Side-chain changes in a minibinder for an HPr family phosphocarrier protein

A methionine projects from a helix of the target, an HPr family phosphocarrier protein, and all three helices of a 63-residue minibinder gather around it. The structures and binding effects described here all come from computer prediction, not from laboratory measurement.

Target sequence: MSKKSIVVTKVCEGHDNPIAELVQVACKFDSEITLESDNRKINAKSIMGIMAFNPSDGMSVDIVTKGDDEQEALVAIENFLVCE

Starting binder: SMPERNFRRYARQVAERKGSEELFYKLVDLFAEFQRELRSSDDFNALAAEVDRKFDRLVAAAN

In silico complex, binder last:
């Protein structure tokens, strides 16, 4: 299991629907991927859940990954949410 | 609202892929219901899981 706390920043330019694209990124990995904030926990592979969770600039989020590719999954999700 | 706008764009893509205009309106209605239920629910994950199942059923039933 891998866990990292991040603060969401501006989503990368060029994304037409960045939340839906985040779900697509999450779905590339076999690991379970959970986003956590303020006692809310959501499966990052859930389009309905992620849309309602609505990660936005300045939001504190914990990324939790569990599985064979958990480290790669964590890096990919972090890179999407913390685009510099 | 930004979540509704993002969801509508995604729902349009799904409906076009399935060739079903009716699916688009069903998905939009489902998301609106979900957002209303979130205002009165204290079980975000359980509600999201239920709505994901409804989403999958709607997509599977289209065409």
């Amino acid at each position: 299991m891998s866990k990292k706390s991040i603060v969401v920043t501006k989503v990368c330019e060029g994304h037409d629907n960045p939340i839906a694209e985040l779900v697509q990124v999450a779905c590339k990995f076999d690991s379970e991927i959970t986003l956590e904030s303020d006692n809310r926990k959501i499966n990052a592979k859930s389009i309905m859940g992620i849309m309602a969770f609505n990660p936005s600039d300045g939001m504190s989020v914990d990324i939790v990954t569990k599985g064979d590719d958990e480290q790669e999954a964590l890096v990919a999700i972090e890179n999407f949410l913390v685009c510099e | 609202s930004m979540p509704e706008r993002n969801f509508r764009r995604y729902a349009r893509q799904v409906a076009e892929r399935k060739g079903s205009e009716e699916l688009f309106y069903k998905l939009v209605d489902l998301f609106a219901e979900f957002q209303r239920e979130l205002r009165s629910s204290d079980d975000f994950n359980a509600l999201a899981a239920e709505v994901d199942r409804k989403f999958d059923r709607l997509v599977a039933a289209a065409n």

That methionine is target Met48, part of a nonpolar patch with Ile47, Met51 and Ala52. Each candidate is made from the running best, initially the starting binder, and compared with it. Changes always refer to binder residues.

Candidate 1. Binder Glu22 has no steady target contact, while Phe44 rests against target Ile42, Ala52 and Phe53. After Glu22→Lys and Phe44→Met, does predicted binding go down? Result: No, it stays about level, and neither change is kept. Lys22 also finds no partner, and Met44 retains target Ile42 and Ala52 but loses Phe53. Binder Leu30 and Asn45 lose interactions too. The separate effects of the changes cannot be read from this pair.

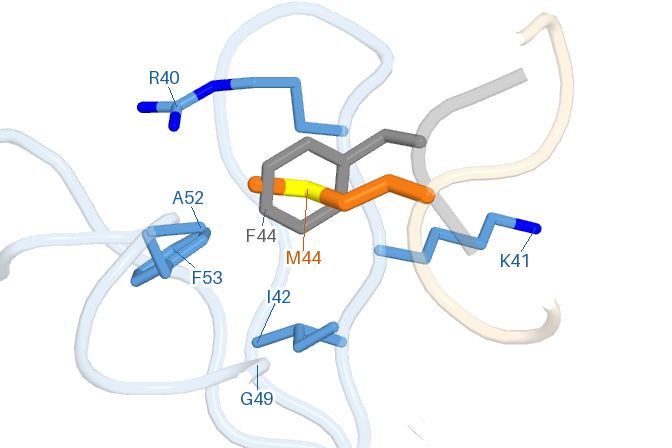
Phe44→Met near target Ile42, Ala52 and Phe53, with the old side chain gray, the new one orange and target residues blue. Throughout, dashed lines are the polar contacts of just the one model drawn; some don't hold up in repeat predictions, and the text doesn't count them.

Candidate 2. Binder Gln35 makes no lasting contact, and Val51 touches target Met48. Are Gln35→Met and Val51→Tyr together harmful or helpful? Result: Very helpful, by prediction, and this becomes the running best. Met35 reaches target Ala52, while Tyr51 sets a larger side chain against Met48. Fuller coverage of the nonpolar patch probably explains the gain, though neither change can claim it alone.

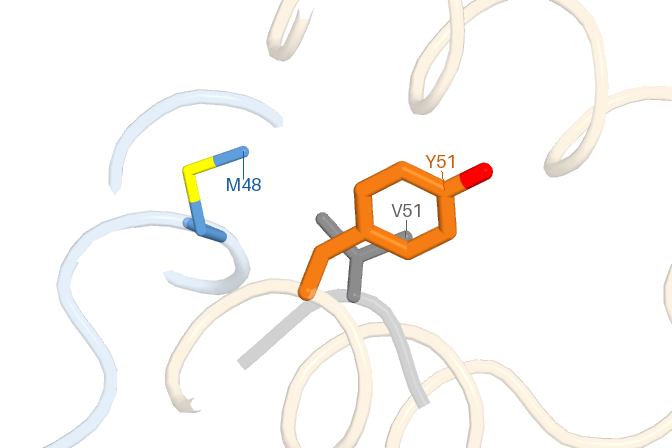
Val51→Tyr beside target Met48.

Candidate 3. Binder Phe44, on the third helix, now lies against target Arg40, Ile42, Gly49, Ala52 and Phe53. Does Phe44→Val leave binding better or worse? Result: Neither; modelled binding looks about equal, and the running best stands. Valine only grazes target Ile42, which suggests that the ring contributes less than its broad contact implies.

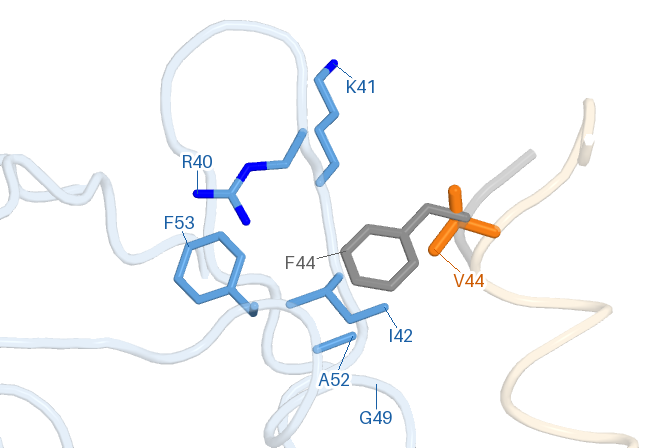
Phe44→Val near target Arg40, Ile42, Ala52 and Phe53.

Candidate 4. Binder Phe44 still spans that surface, between a target strand and helix. After Phe44→Met alone, does the binder attach better? Result: Yes, it is predicted to attach better, and the change is carried forward. Met44 touches target Arg40, Ile42, Ala52 and Phe53, and binder Ala48 now meets target Met48. A flexible chain may settle here more easily than a ring while reaching further than valine. Candidate 1 shows no such gain, so the benefit seems to depend on the rest of the sequence.

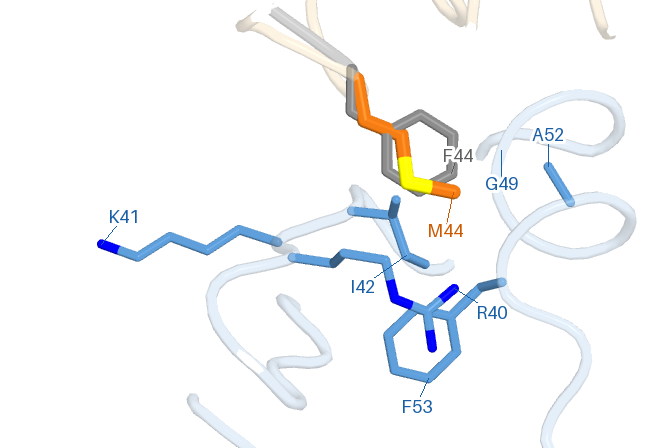
Phe44→Met among target Arg40, Ile42, Ala52 and Phe53.

Candidate 5. Binder Tyr10 covers target Asn17, Ala20, Ile47 and Met51, while binder Phe34 covers Met48 and Ala52. Do Tyr10→Asn and Phe34→Ile raise, lower or preserve binding? Result: They lower predicted binding sharply and are dropped. Asn10 hydrogen-bonds to target Asn17 but leaves Ala20 and Ile47, and Ile34 no longer reaches target Ala52. Lost nonpolar packing, at either position or both, is the likely cost.

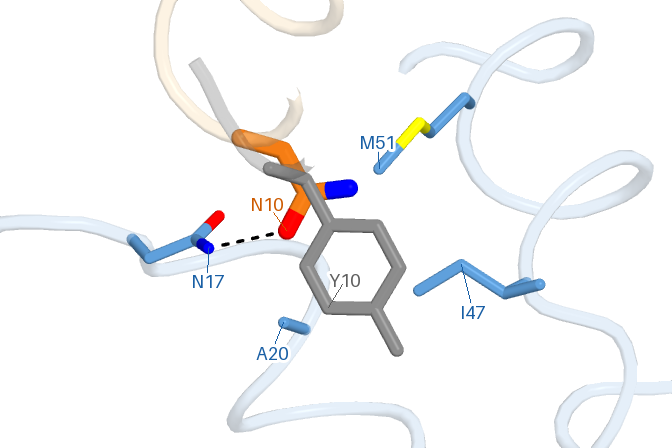
Tyr10→Asn with target Asn17, Ala20, Ile47 and Met51.

Candidate 6. Binder Phe7, on the first helix, presses against target Met48 and Met51, while Leu38 brushes target Ala52. Is binding preserved with Phe7→Gly and Leu38→Ile? Result: No, computed binding is greatly reduced, so the running best stays. Gly7 hardly reaches target Met51, and Ile38 has no steady contact. Glycine removes the ring and may loosen the helix, making it the likelier cause, though this pair does not isolate it.

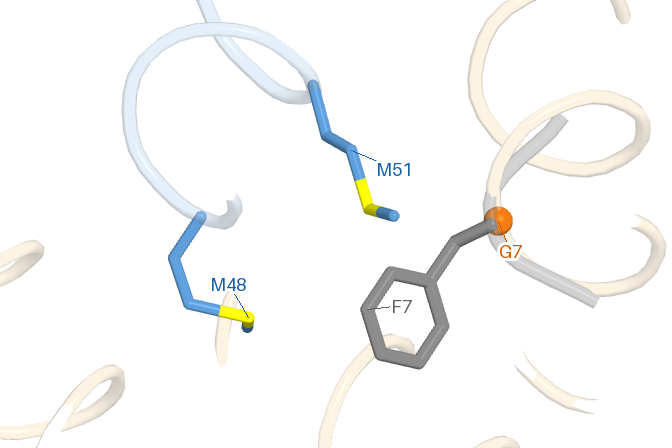
Phe7→Gly beside target Met48 and Met51.

Candidate 7. Binder Ala48, on the third helix, sits against target Met48. After Ala48→Ile, does binding fall? Result: Yes, it falls steeply in the prediction, and alanine stays. Isoleucine touches target Met48, Gly49 and Ala52, but binder Tyr10, Met35 and Met44 lose contact with target Met51, Ala52 and Ile42, respectively. The branched side chain probably acts as a wedge, making its own contacts at the expense of others.

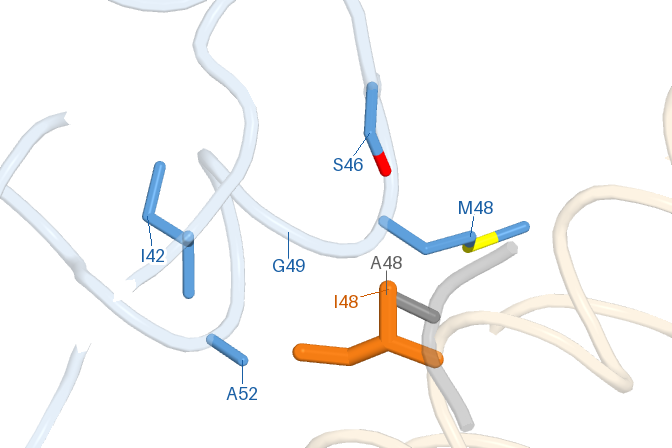
Ala48→Ile facing target Met48, Gly49 and Ala52.

Candidate 8. Binder Phe31, on the second helix, lies over target Met48 and Met51, and Met44 meets target Arg40, Ile42, Ala52 and Phe53. Are Phe31→Glu and Met44→Thr harmful or helpful? Result: Very harmful, by prediction, and both are set aside. Glu31 loses target Met48, while Thr44 only skims target Ile42 and Ala52. Since a short valine is tolerated at position 44, trading a ring for a charge beside the target methionines may be the larger problem.

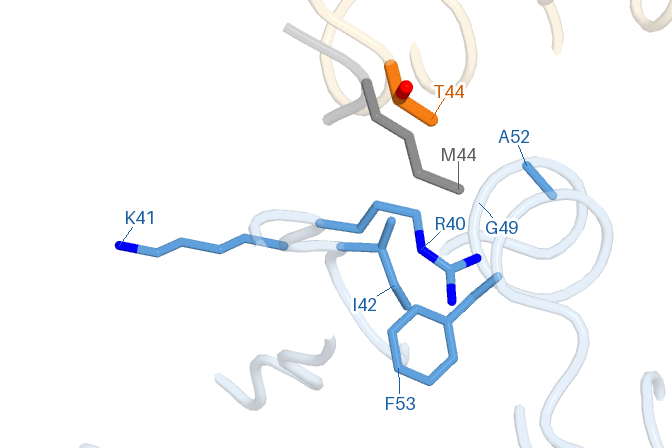
Met44→Thr near target Arg40, Ile42, Ala52 and Phe53.

Candidate 9. Binder Gln13 lightly touches target Asp16 and Asn17, and Phe31 covers target Met48 and Met51. Do Gln13→Phe and Phe31→Ile leave binding better or worse? Result: Far worse in the model, so neither is kept. Phe13 finds no steady partner, Ile31 merely grazes target Met48, and binder Met35 loses target Ala52. Being nonpolar may not be enough at position 31, although Phe13 could share the blame.

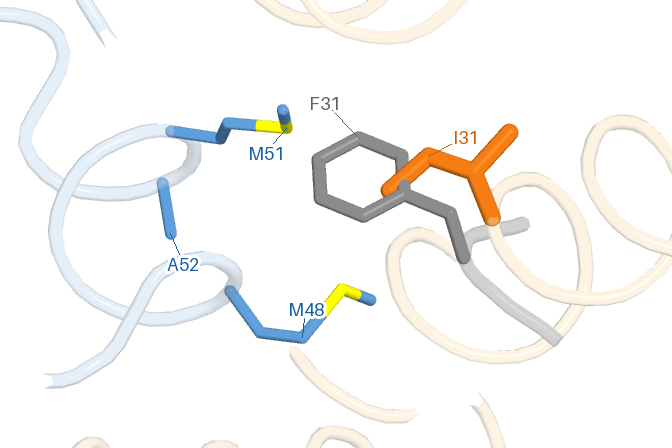
Phe31→Ile beside target Met48, Met51 and Ala52.

Candidate 10. Binder Asn45 touches target Ile42 and hydrogen-bonds to the backbone of Asn43, while Phe55 scarcely reaches target Met48. After Asn45→Met and Phe55→Leu, does the binder attach better? Result: Yes, it is expected to, and this becomes the running best. Met45 lies along the target strand at Lys41, Ile42 and Asn43, and Leu55 settles against target Met48. Together, the new packing appears to outweigh the lost hydrogen bond.

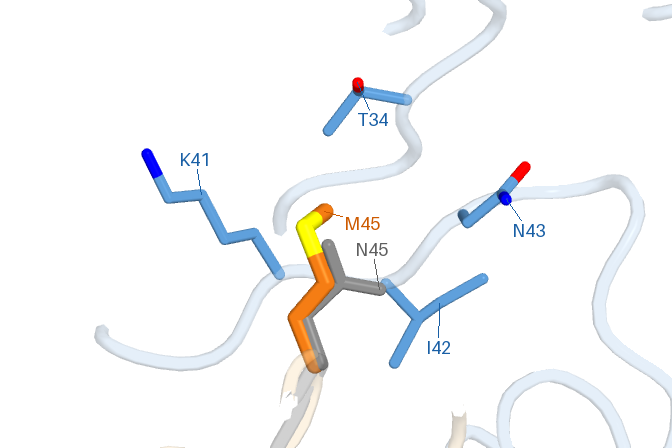
Asn45→Met alongside target Thr34, Lys41, Ile42 and Asn43.

Candidate 11. Binder Gln13 just brushes the target loop at Asp16 and Asn17. Does Gln13→Met raise, lower or preserve binding? Result: It preserves predicted binding and is not adopted. Met13 makes no steady contact, so the glutamine's light touch probably contributes little.

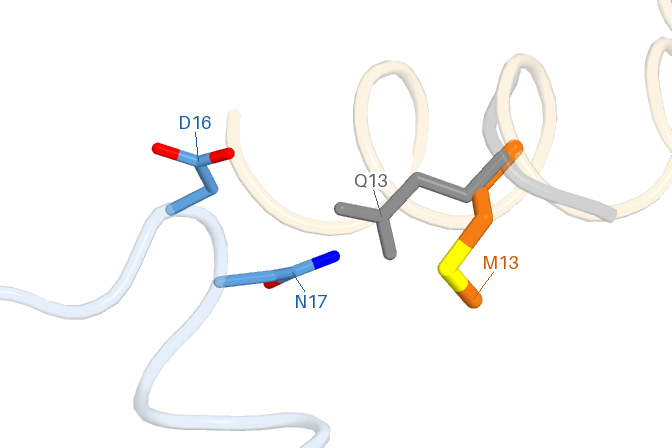
Gln13→Met near target Asp16 and Asn17.

Candidate 12. Binder Arg9 leans on target Asn17, and Tyr10 on target Ala20, Ile47 and Met51. Is binding preserved with Arg9→Tyr and Tyr10→Gly? Result: No, modelled binding is much reduced, and the running best stands. Tyr9 touches target Asp16, while Gly10 keeps only a faint contact with target Asn17. A tyrosine one position earlier points elsewhere on the helix, and apparently cannot replace the missing ring.

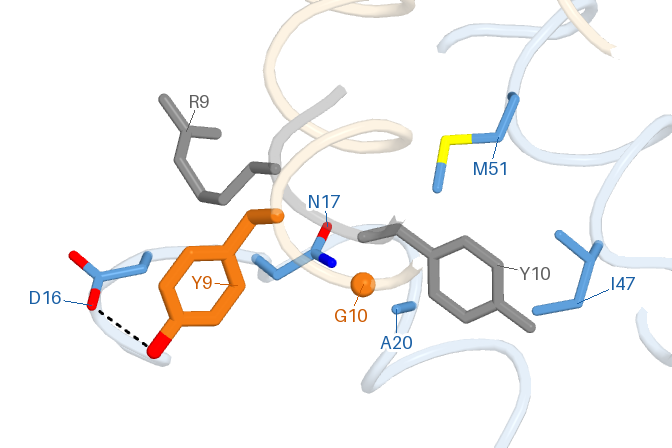
Arg9→Tyr and Tyr10→Gly with target Asp16, Asn17, Ala20, Ile47 and Met51.

Candidate 13. Binder Phe31 covers target Met48 and Met51, while Asp52 hydrogen-bonds to target Ser46 and the backbone of Met48. After Phe31→Leu and Asp52→Lys, does binding go down? Result: Yes, the predicted drop is large, and both are discarded. The binder cannot be placed reliably on the target, so its new contacts are unknown. Lysine cannot accept hydrogen bonds as aspartate does, and leucine offers less surface than phenylalanine; either could matter.

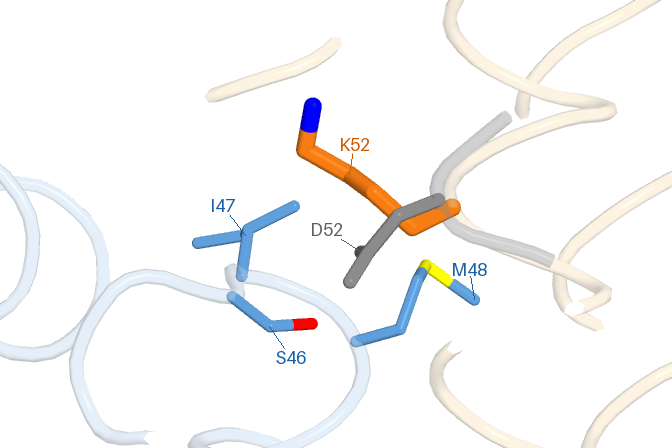
Asp52→Lys near target Ser46, Ile47 and Met48.

Candidate 14. Binder Arg9 rests against target Asn17. Is Arg9→His harmful or helpful? Result: Neither, by prediction, so arginine stays. His9 touches target Asp16 and Asn17 and hydrogen-bonds to the side chain and backbone of Asp16. At the rim of an interface, such bonds may do little more than replace bonds to water.

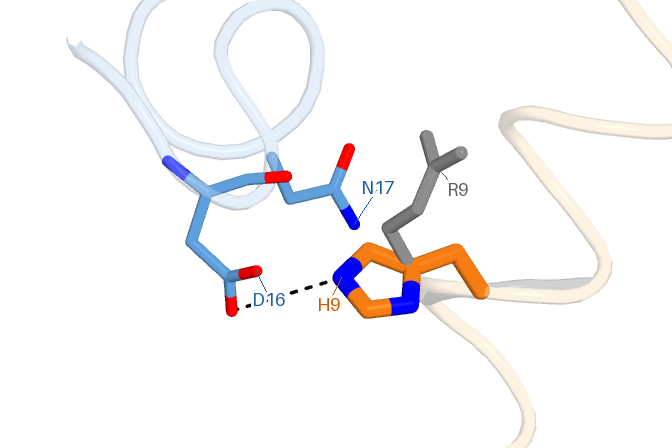
Arg9→His beside target Asp16 and Asn17.

Candidate 15. Binder Ala32, on the second helix, has no steady target contact. Does Ala32→Gly leave binding better or worse? Result: Neither; computed binding looks about equal, and alanine remains. Gly32 likewise stays clear of the target, and any loss of helix stability seems too small to matter.

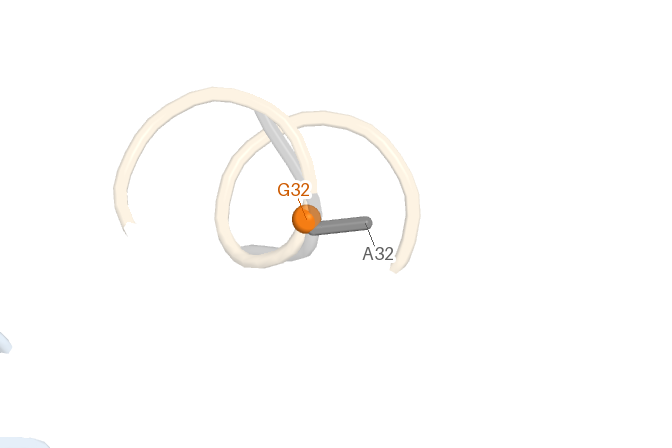
Ala32→Gly, with no target residue close enough to be drawn.

Candidate 16. Binder Leu30, also on the second helix, touches target Met48. After Leu30→Tyr, does the binder attach better? Result: No, it is predicted to attach less well, and leucine stays. Tyr30 has no lasting target contact, perhaps because its long, polar-tipped ring cannot fit where leucine sits.

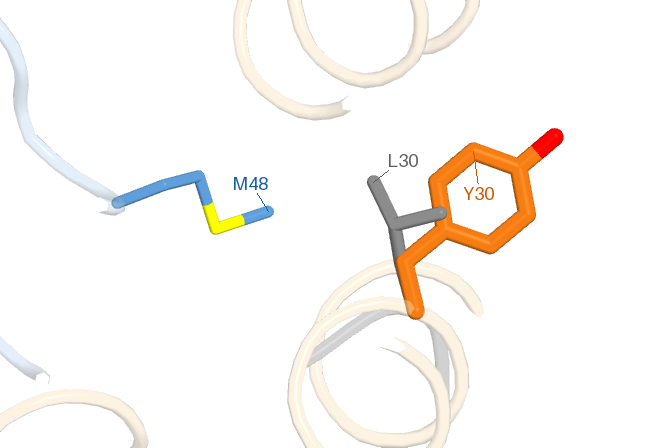
Leu30→Tyr near target Met48.

Candidate 17. Binder Tyr10 lies across target Ala20, Ile47 and Met51. Does Tyr10→Asn alone raise, lower or preserve binding? Result: It lowers predicted binding and is not kept. Asn10 retains target Met51 and hydrogen-bonds to Asn17, but gives up Ala20 and Ile47. With the change now isolated, the ring's packing appears to be worth more than the new polar bond, consistent with candidates 5 and 12.

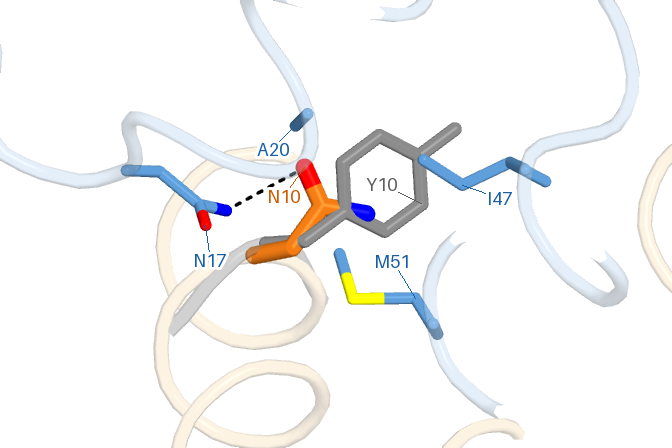
Tyr10→Asn among target Asn17, Ala20, Ile47 and Met51.

Candidate 18. Binder Leu38 only skims target Ala52. Is binding preserved in the Leu38→Met variant? Result: Yes, it is essentially preserved in the model, and the running best is unchanged. Met38 makes the same glancing contact, so the two nonpolar chains seem interchangeable here.

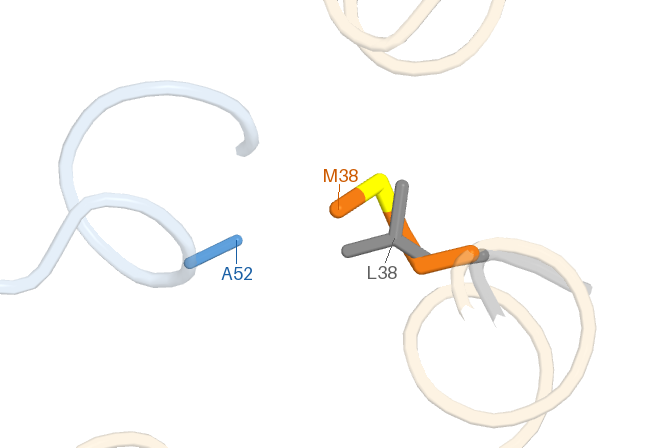
Leu38→Met beside target Ala52.

Candidate 19. Binder Pro3 touches target Asn54, and Arg9 touches target Asn17. After Pro3→Glu and Arg9→Asn, does binding go down? Result: No, predicted binding stays level, and neither change is adopted. Glu3 still meets target Asn54, while Asn9 brushes target Asp16 and Asn17. These contacts with target loops appear undemanding.

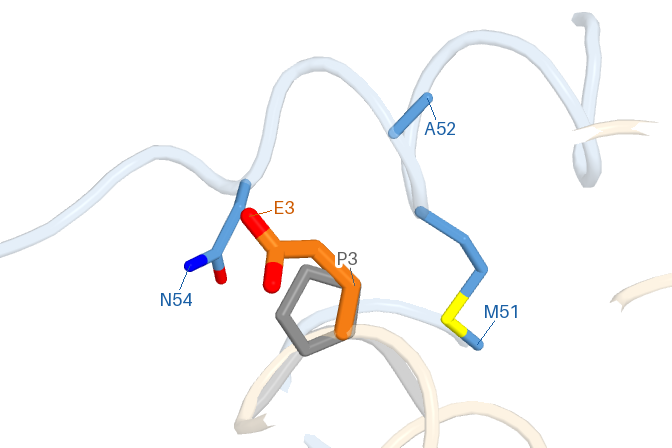
Pro3→Glu near target Met51, Ala52 and Asn54.

The best design overall is candidate 10, which carries Gln35→Met, Phe44→Met, Asn45→Met, Val51→Tyr and Phe55→Leu. It is predicted to bind far better than the starting binder, and its interface is modelled with confidence.

Final binder: SMPERNFRRYARQVAERKGSEELFYKLVDLFAEFMRELRSSDDMMALAAEYDRKLDRLVAAAN

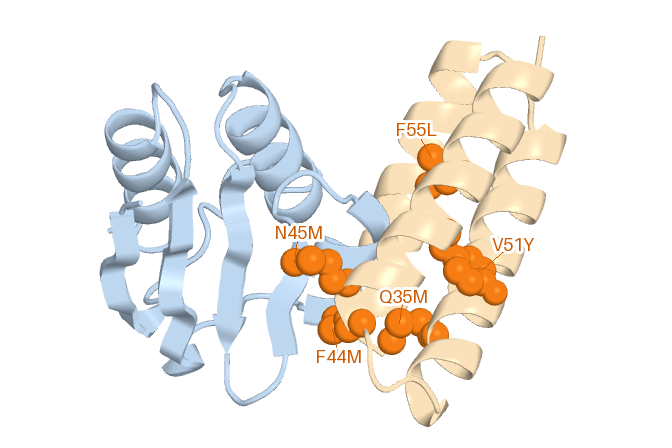
The whole final complex, with the target pale blue, the binder pale orange and side chains that differ from the start as orange spheres.

For this target, the predictions favor a close nonpolar enclosure around its Met48 and the neighboring Ile47, Met51 and Ala52. The binder supplies aromatic rings at positions 7, 10, 31, 34 and 51, leucines at 30 and 55, methionine at 35 and a small alanine at 48. Flexible methionines at binder positions 44 and 45 extend the contact onto the target strand around Ile42, and binder Asp52 adds hydrogen bonds to target Ser46 and the Met48 backbone. Single changes support the choices at 10, 30, 44 and 48, while the others rest on paired changes.

The predictions disfavor shrinking Tyr10, putting tyrosine at 30 or crowding position 48. Paired changes also warn against removing the rings at 7, 31 and 34 or reversing the charge at 52. Binder positions 3, 9, 13, 32 and 38 each tolerate some variation, and extra hydrogen bonds at the rim appear to be no substitute for well-fitted packing at the center.